# Mutating a minibinder against a SnoaL-like protein

The target was a SnoaL-like domain-containing protein from Dokdonia.

Target sequence: MSNVDKQKLEVIKSYMTAYNSFDVEGMLKNLSPNVTFKNSTNEVVDLVTNGIDEFKAQAEKATSYFSNREQKIINTIQENGIITIDIDYTGTLAIDLPNGLKEGTILEMQGKSIFRFVGLQIIEINDFS

Starting minibinder sequence: MLEEIFEFVAEKLEEAYEENGVIRDPFEASEELIYEYLETFGEEFSDEEVDEVFRRLFEYFRI

Computed backbone of the complex, before any changes:
Amino acid sequence: MSNVDKQKLEVIKSYMTAYNSFDVEGMLKNLSPNVTFKNSTNEVVDLVTNGIDEFKAQAEKATSYFSNREQKIINTIQENGIITIDIDYTGTLAIDLPNGLKEGTILEMQGKSIFRFVGLQIIEINDFS
Amino acid sequence: MLEEIFEFVAEKLEEAYEENGVIRDPFEASEELIYEYLETFGEEFSDEEVDEVFRRLFEYFRI
């Protein structure tokens, strides 16, 4: 793994630490102003943000969904400025969901996140679960 | 009609949570229950209706 690849991985770890602690400003620290974010659940794209302002607004909203949350990095693959990680996700709901799951319900799921970089700034995040 | 599907899903997820203390892969679990409901009651939904059920189910953190 090159020095640059190690630095990119540290950027992702910093992002995950901020996510797990509900630190939205920490999540923004290494994002490009033009960052794009896309979330897909079971192969259906259900959220897209364009630019850091839309990302921040969504990230702030998302802090209200869970009373605790954790993305844990399980595996990492690096190719040409793209880092793909496999994630174990755990969270406790702070709200009720339309499928009947109530506040306080503990959820677990597996996911994948794909990060694209220019230099040490993240320009694209694609989350899959 | 869609309310009946979600009521079925909710009942089954509650039973699973009481038994296991956690819901694993909640979207997949809900999807399986939706298809179970459709098979059990013989109702047929259009592709658009199925898409709407899933859209409602997993709006990113219920916006």
């Amino acid at each position: 793994m090159s020095n640059v690849d190690k630095q990119k991985l540290e950027v992702i770890k910093s992002y995950m630490t901020a996510y797990n602690s509900f630190d939205v400003e920490g999540m923004l620290k290494n994002l490009s102003p033009n960052v794009t974010f896309k979330n897909s659940t079971n192969e259906v794209v259900d959220l897209v943000t364009n630019g850091i302002d839309e990302f921040k607004a969504q990230a702030e909203k998302a802090t209200s969904y869970f009373s605790n949350r954790e993305q844990k990095i399980i595996n990492t693959i690096q190719e040409n400025g793209i880092i793909t990680i496999d994630i174990d996700y755990t969270g406790t709901l702070a709200i009720d969901l339309p499928n009947g799951l109530k506040e306080g319900t503990i959820l677990e799921m597996q996911g994948k996140s794909i990060f694209r970089f220019v230099g040490l700034q993240i320009i694209e995040i694609n989350d899959f679960s | 009609m869609l309310e009946e599907i979600f009521e079925f899903v909710a009942e089954k997820l509650e039973e699973a949570y009481e038994e296991n203390g956690v819901i694993r892969d909640p979207f997949e679990a809900s999807e399986e229950l939706i298809y179970e409901y459709l098979e059990t009651f013989g109702e047929e939904f259009s592709d658009e209706e199925v898409d709407e059920v899933f859209r409602r189910l997993f709006e990113y953190f219920r916006i």

All structures and changes in binding described here were predicted by computation, and none was confirmed by measurement.

Step 1. With the binder mutations V9K and Y60L, predicted affinity was severely compromised. In the starting design, V9 in helix 1 had grazed target N99, and Y60 in the C-terminal loop had grazed target Y65. The variant could not be placed reliably on the target. Such light contacts did not explain so large a loss, and the added charge could not be separated from the removed ring. The starting sequence remained the working design.

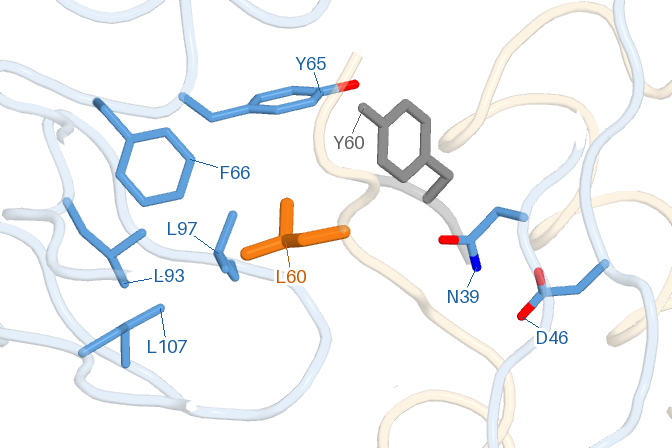
Y60L near target N39, D46, Y65 and F66, with the old side chain in gray, the new one in orange and target residues in blue. Throughout, dashed lines are the polar contacts of just the one model drawn; the discussion ignores those that don't recur across predictions.

Step 2. The L13F variant roughly matched the working design in predicted binding. Leucine in helix 1 had rested against target L101, and phenylalanine did the same, while binder Y60 settled onto target Y65. The site apparently accepted a larger hydrophobic side chain without rewarding it, and the mutation was not kept.

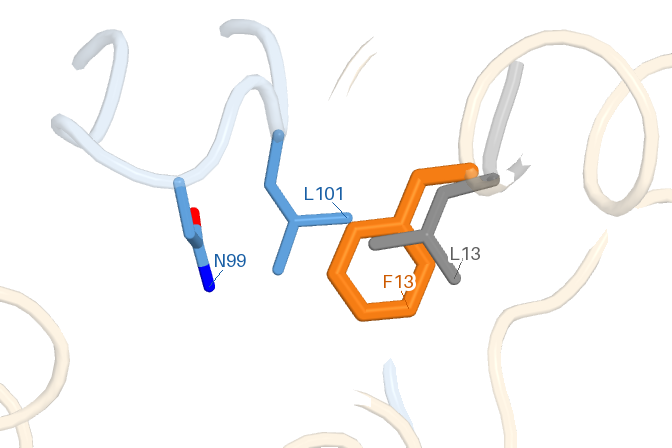
L13F beside target N99 and L101.

Step 3. The V22W variant, modelled with the target, seemed a far weaker binder. V22, in the loop after helix 1, had lain against target I106, L107 and E108. With tryptophan, no dependable binding mode emerged. A compact side chain probably suited this close approach to a target strand better than a bulky indole, and valine stayed.

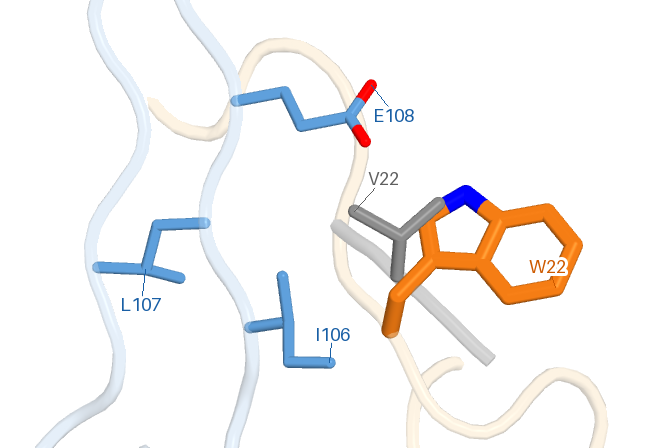
V22W beside target I106, L107 and E108.

Step 4. As a result of Y17I and S30P together, much of the predicted affinity was lost. Binder Y17 in helix 1 had packed against target T105 and I106 and hydrogen-bonded to the backbone of G104 and I106. Binder S30 had hydrogen-bonded to target N99. The variant had no convincing placement and was discarded. Removing the ring, putting proline inside helix 2, or both could have been responsible.

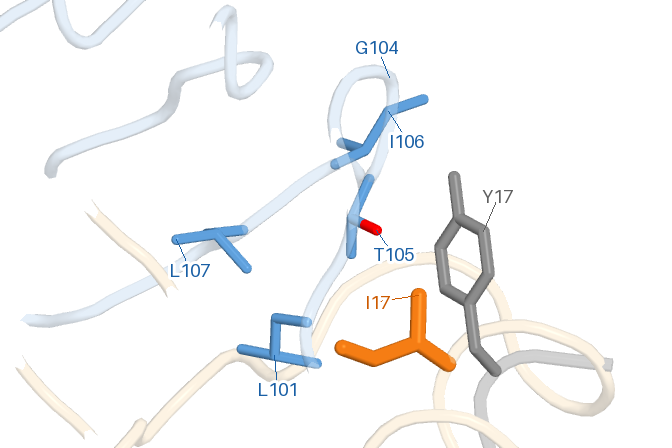
Y17I, with the variant laid onto the earlier design's pose, near target L101, G104, T105, I106 and L107.

Step 5. For Y17L alone, predicted affinity was badly compromised. Leucine offered neither the flat ring that had covered target T105 and I106 nor the hydroxyl that had reached the target backbone, and the complex became uncertain. Hydrophobic character alone seemed insufficient at this position, so the working design was unchanged.

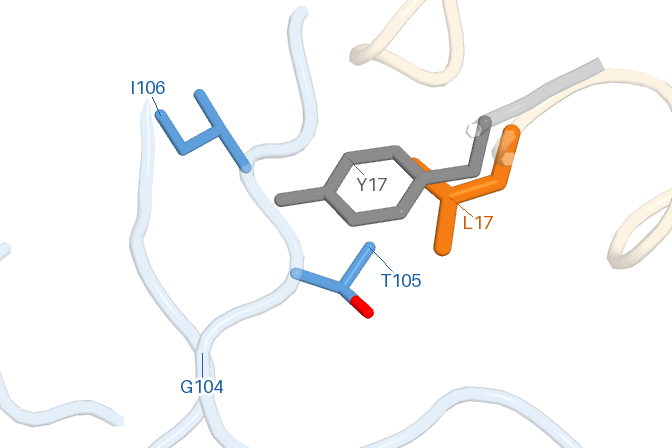
Y17L beside target G104, T105 and I106.

Step 6. When P26R was tried, the working design remained by far the better predicted binder. P26, at the start of helix 2, had nestled against target L107 and M109. The arginine variant found no well-defined position on the target. A long, charged side chain was probably a poor partner for these nonpolar residues.

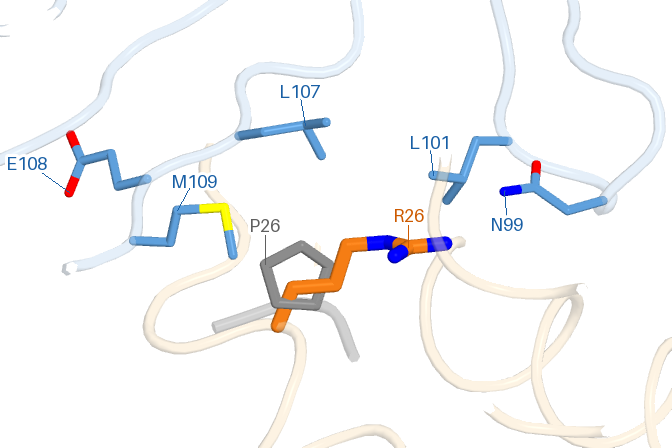
P26R among target N99, L101, L107, E108 and M109.

Step 7. The variant carrying L13F and R62Y seemed about as good a binder as the working design when modelled. F13 again met target L101. Binder R62 had only brushed target Y65, whereas Y62 lay against target N39, D46, L47 and Q58 and hydrogen-bonded to D46. Binder E14 gained a salt bridge to target K102, but binder Y17 lost its hydrogen bonds to the target backbone and its packing against I106. Gains and losses may have cancelled, and neither mutation was kept.

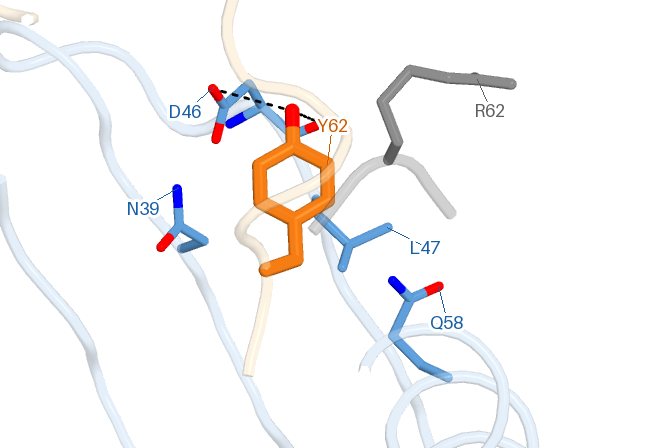
R62Y, with the old binder laid onto the new pose, near target N39, D46, L47 and Q58.

Step 8. As a result of D25E and S30L, predicted affinity fell. Binder D25, in the loop before helix 2, had shared a backbone hydrogen bond with target E108, and binder S30 had bonded to target N99. No trustworthy arrangement was found for the variant, which was dropped. Glutamate may have altered the loop's preferred shape, and leucine lacked serine's hydroxyl, but their effects were not separated.

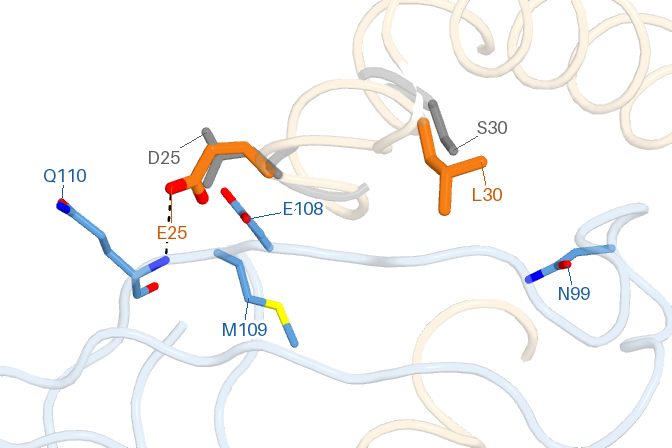
D25E and S30L near target N99, E108, M109 and Q110.

Step 9. With F58S and F61Y, predicted affinity was essentially unaltered. In helix 3, F58 had contacted target T41, while S58 contacted target D46. Binder F61 had lacked a steady partner, and Y61 only skimmed target Y65 and F66. Helix 1 gained contacts with target P98 and N99, but binder Y17 lost its hydrogen bond to target G104. This looked like an even trade, and the pair was not carried forward.

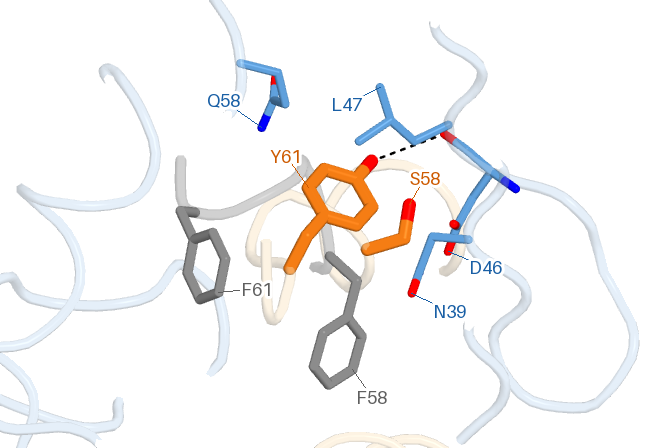
F58S and F61Y, with the old binder laid onto the new pose, near target N39, D46, L47 and Q58.

Step 10. Against a variant with L13W and F61V, the working design remained the better predicted binder. W13 spread from target L101 onto N99 and G100, V61 found target L47, and binder R62 formed a salt bridge with target D127. Meanwhile, binder P26 lost target L107 and binder F27 lost target N42. The new contacts may have been worth less than those given up by helix 2, though neither mutation could be blamed alone.

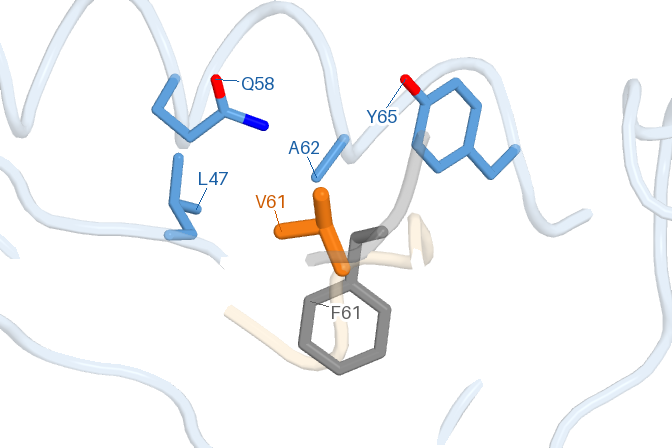
F61V, with the old binder laid onto the new pose, near target L47, Q58, A62 and Y65.

Step 11. The A10I and D25P variant, modelled in complex, appeared to be a weaker binder. A10 in helix 1 had lightly touched target N99 and G100, and binder D25 had paired with the backbone of target E108. The binder now sat differently, and neither new residue held a steady contact. Proline, which lacks a backbone NH, may have disturbed the pairing, or isoleucine may have crowded the target loop. Both were set aside.

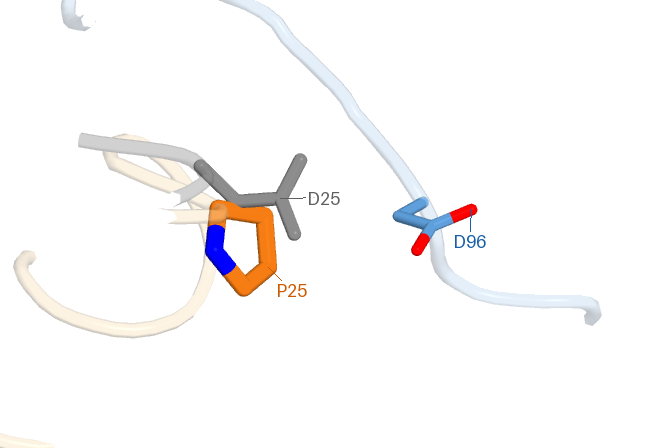
D25P, with the old binder laid onto the new pose, near target D96.

Step 12. Through L13V, a great deal of predicted affinity was lost. Leucine had reached target L101, as had phenylalanine and tryptophan, but the valine variant could not be docked with confidence. Valine was perhaps too short to bridge the gap, and its branching next to the backbone is also less favorable in a helix. L13 was retained.

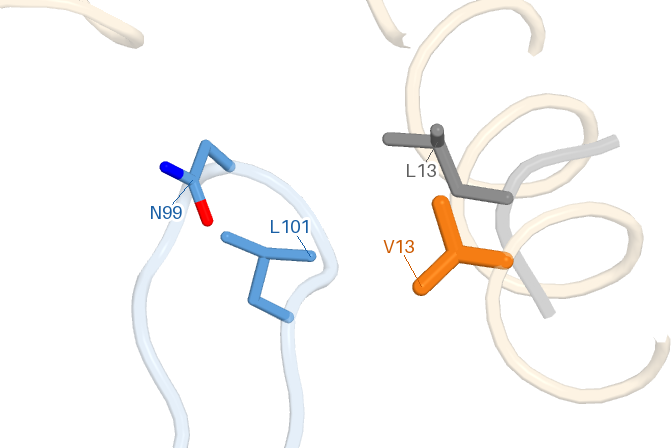
L13V beside target N99 and L101.

Step 13. For Y17F, predicted affinity was improved. Phenylalanine gave up tyrosine's hydrogen bonds but lay against target G104, T105 and I106. Binder E14 gained packing with target L101 and K102 and a hydrogen bond to the K102 backbone, although binder F27, L57 and F58 lost contacts. Read alongside Y17L, this suggested that the aromatic ring mattered more than the hydroxyl. The Y17F variant became the working design.

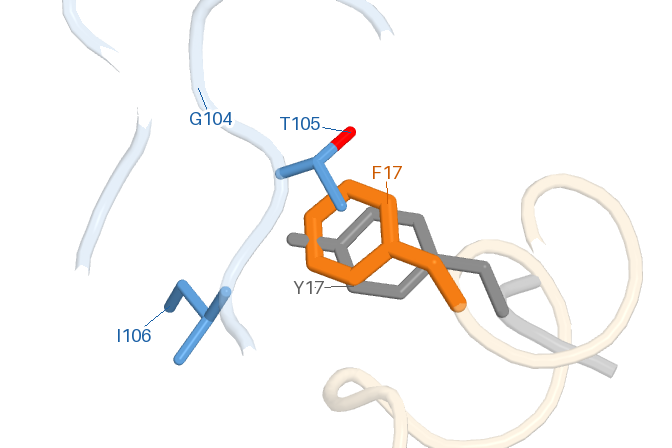
Y17F beside target G104, T105 and I106.

Step 14. When V22N was tried, the working design was much the better predicted binder and was retained. Valine's fit against target I106, L107 and E108 gave way to an unresolved complex. Asparagine is close to valine in size but polar, so together with V22W this suggested a need for a side chain both compact and hydrophobic.

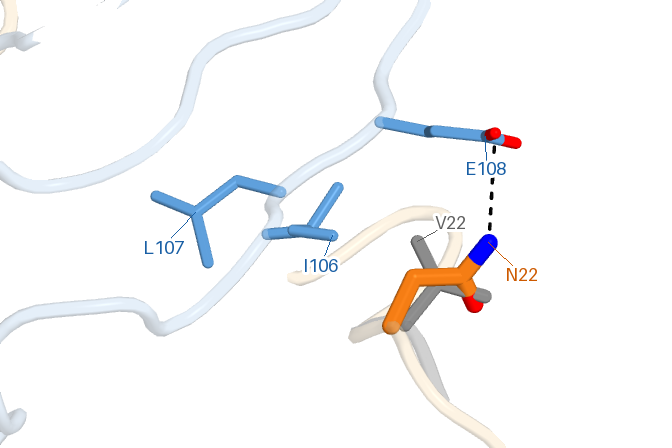
V22N beside target I106, L107 and E108.

Step 15. The R62H variant seemed a weaker binder in the model. In the current working design, R62 lay against target N39 and L47 and formed a salt bridge with D46. Histidine still touched L47 and hydrogen-bonded to D46, but the salt bridge was gone, and binder E14 lost contacts with target L101, K102 and T105. A short, mostly neutral ring probably replaced arginine poorly here, and R62 stayed.

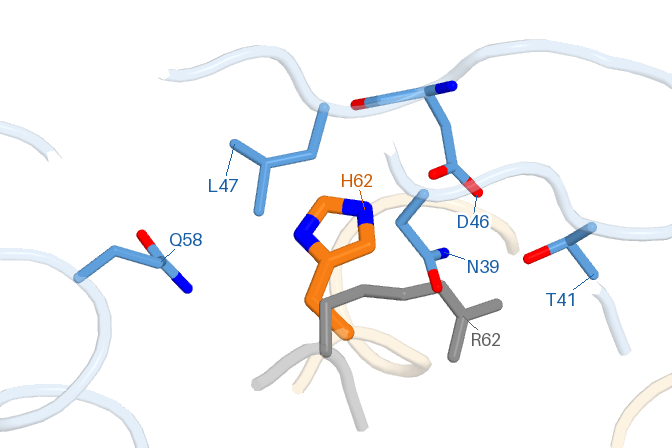
R62H among target N39, T41, D46, L47 and Q58.

Step 16. As a result of I23V and F61Y, predicted affinity dropped sharply. Binder I23 had packed against target T105 and L107 while its backbone paired with I106 and E108. Binder F61 by now occupied a hydrophobic patch of target F66, L93, L97, L101 and L107. The variant gave no credible complex and was discarded. Valine may have loosened the loop, or the hydroxyl tolerated in step 9 may have become costly in these nonpolar surroundings.

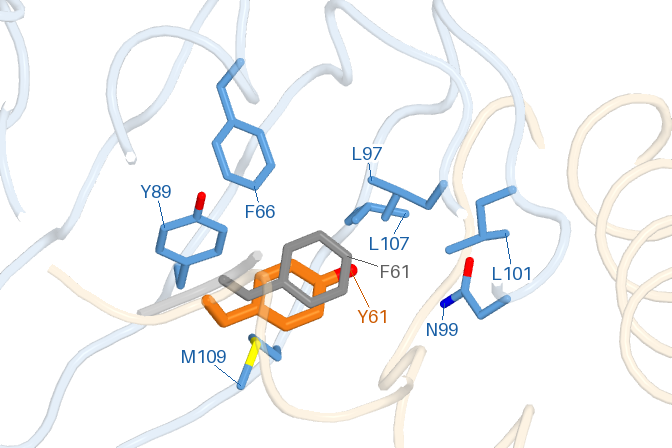
F61Y among target F66, Y89, L97, L101, L107 and M109.

Step 17. With F17Y and P26L, predicted affinity was improved. The restored Y17 hydrogen-bonded to the backbone of target G104 and still covered T105 and I106. L26 kept proline's contacts with target L107 and M109 and added a backbone hydrogen bond to E108. Unlike proline, leucine has a backbone NH, which plausibly extended the pairing along the target strand. Binder F58 gained target T41 and M109, binder F27 traded those for N42, and binder F61 lost target L93. Both mutations entered the working design.

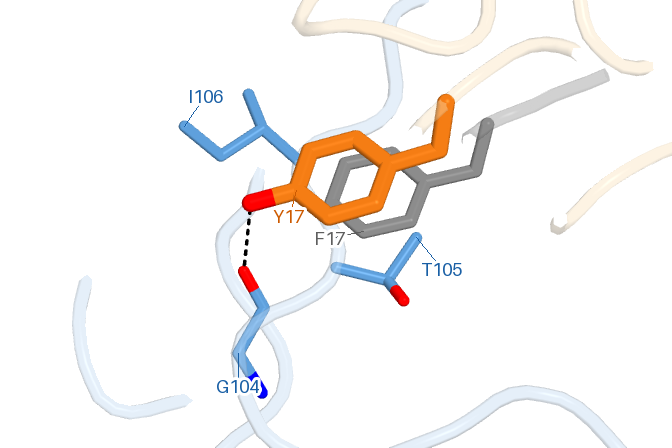
F17Y beside target G104, T105 and I106.

Step 18. Compared with the A10V variant, the working design remained far ahead in predicted binding. Alanine had sat against target G100, whereas valine made no lasting contact and the binder adopted a different pose. Helix 1 probably approached this glycine too closely to accommodate a branched side chain, a reading also consistent with step 11.

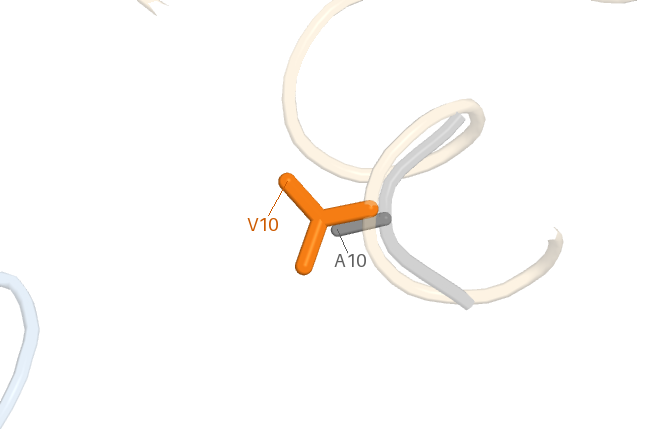
A10V, with the old binder laid onto the new pose and no target residue close enough to be drawn.

Step 19. The F61I variant, modelled with the target, seemed a much weaker binder. Phenylalanine had contacted target F66, L97, L107 and M109, while isoleucine kept only F66 and M109. Other contacts shifted too: binder V22 lost target L107, binder F27 moved from target N42 to M109, and binder L57 gained packing with target N99. The smaller side chain apparently could not span the patch, so F61 was kept.

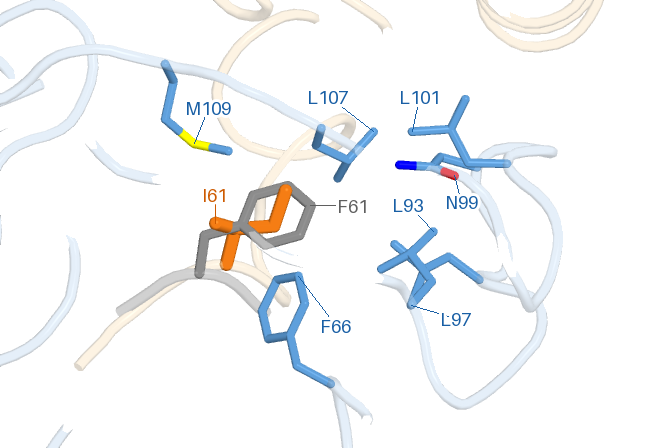
F61I among target F66, L93, L97, L101, L107 and M109.

The best design overall was the one from step 17: MLEEIFEFVAEKLEEAYEENGVIRDLFEASEELIYEYLETFGEEFSDEEVDEVFRRLFEYFRI

Its modelled interface was confident, and it was predicted to bind far better than the starting design. Because position 17 had returned to tyrosine, P26L was the only net mutation, which isolated it as the source of that gain over the start.

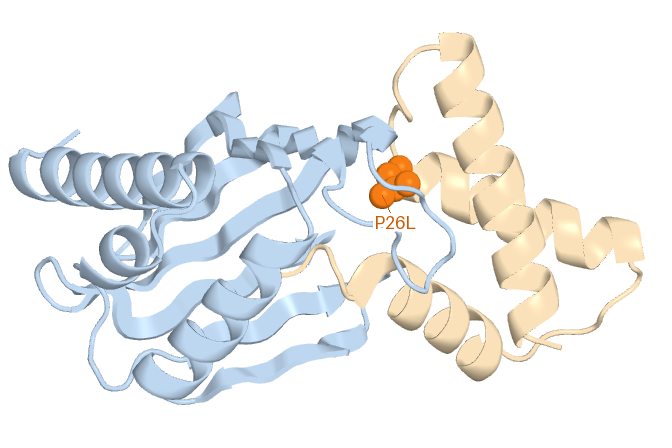
The whole final complex, with the target in pale blue, the binder in pale orange and the side chain changed by P26L as orange spheres.

The predictions favored a binder that ran along the target strand from G104 to M109, pairing with it through the backbones of binder residues 23, 25 and 26. The preferred side chains there were a compact, hydrophobic valine at 22 and a leucine at 26, which combined nonpolar packing with a free backbone NH. In helix 1, they favored a small alanine at 10 against target G100, leucine or phenylalanine at 13 against target L101, and an aromatic ring at 17 over target T105 and I106. At the binder's C-terminus, they favored phenylalanine at 61 for the hydrophobic patch around target F66 and arginine at 62 beside target D46.

The predictions argued against branching at binder position 10, shortening at 13, losing the ring at 17 or 61, bulk or polarity at 22, arginine at 26 and histidine at 62. Binder I23, D25, S30 and Y60 were changed only in pairs that fared worse, so keeping them was the cautious choice, although their individual importance remained untested.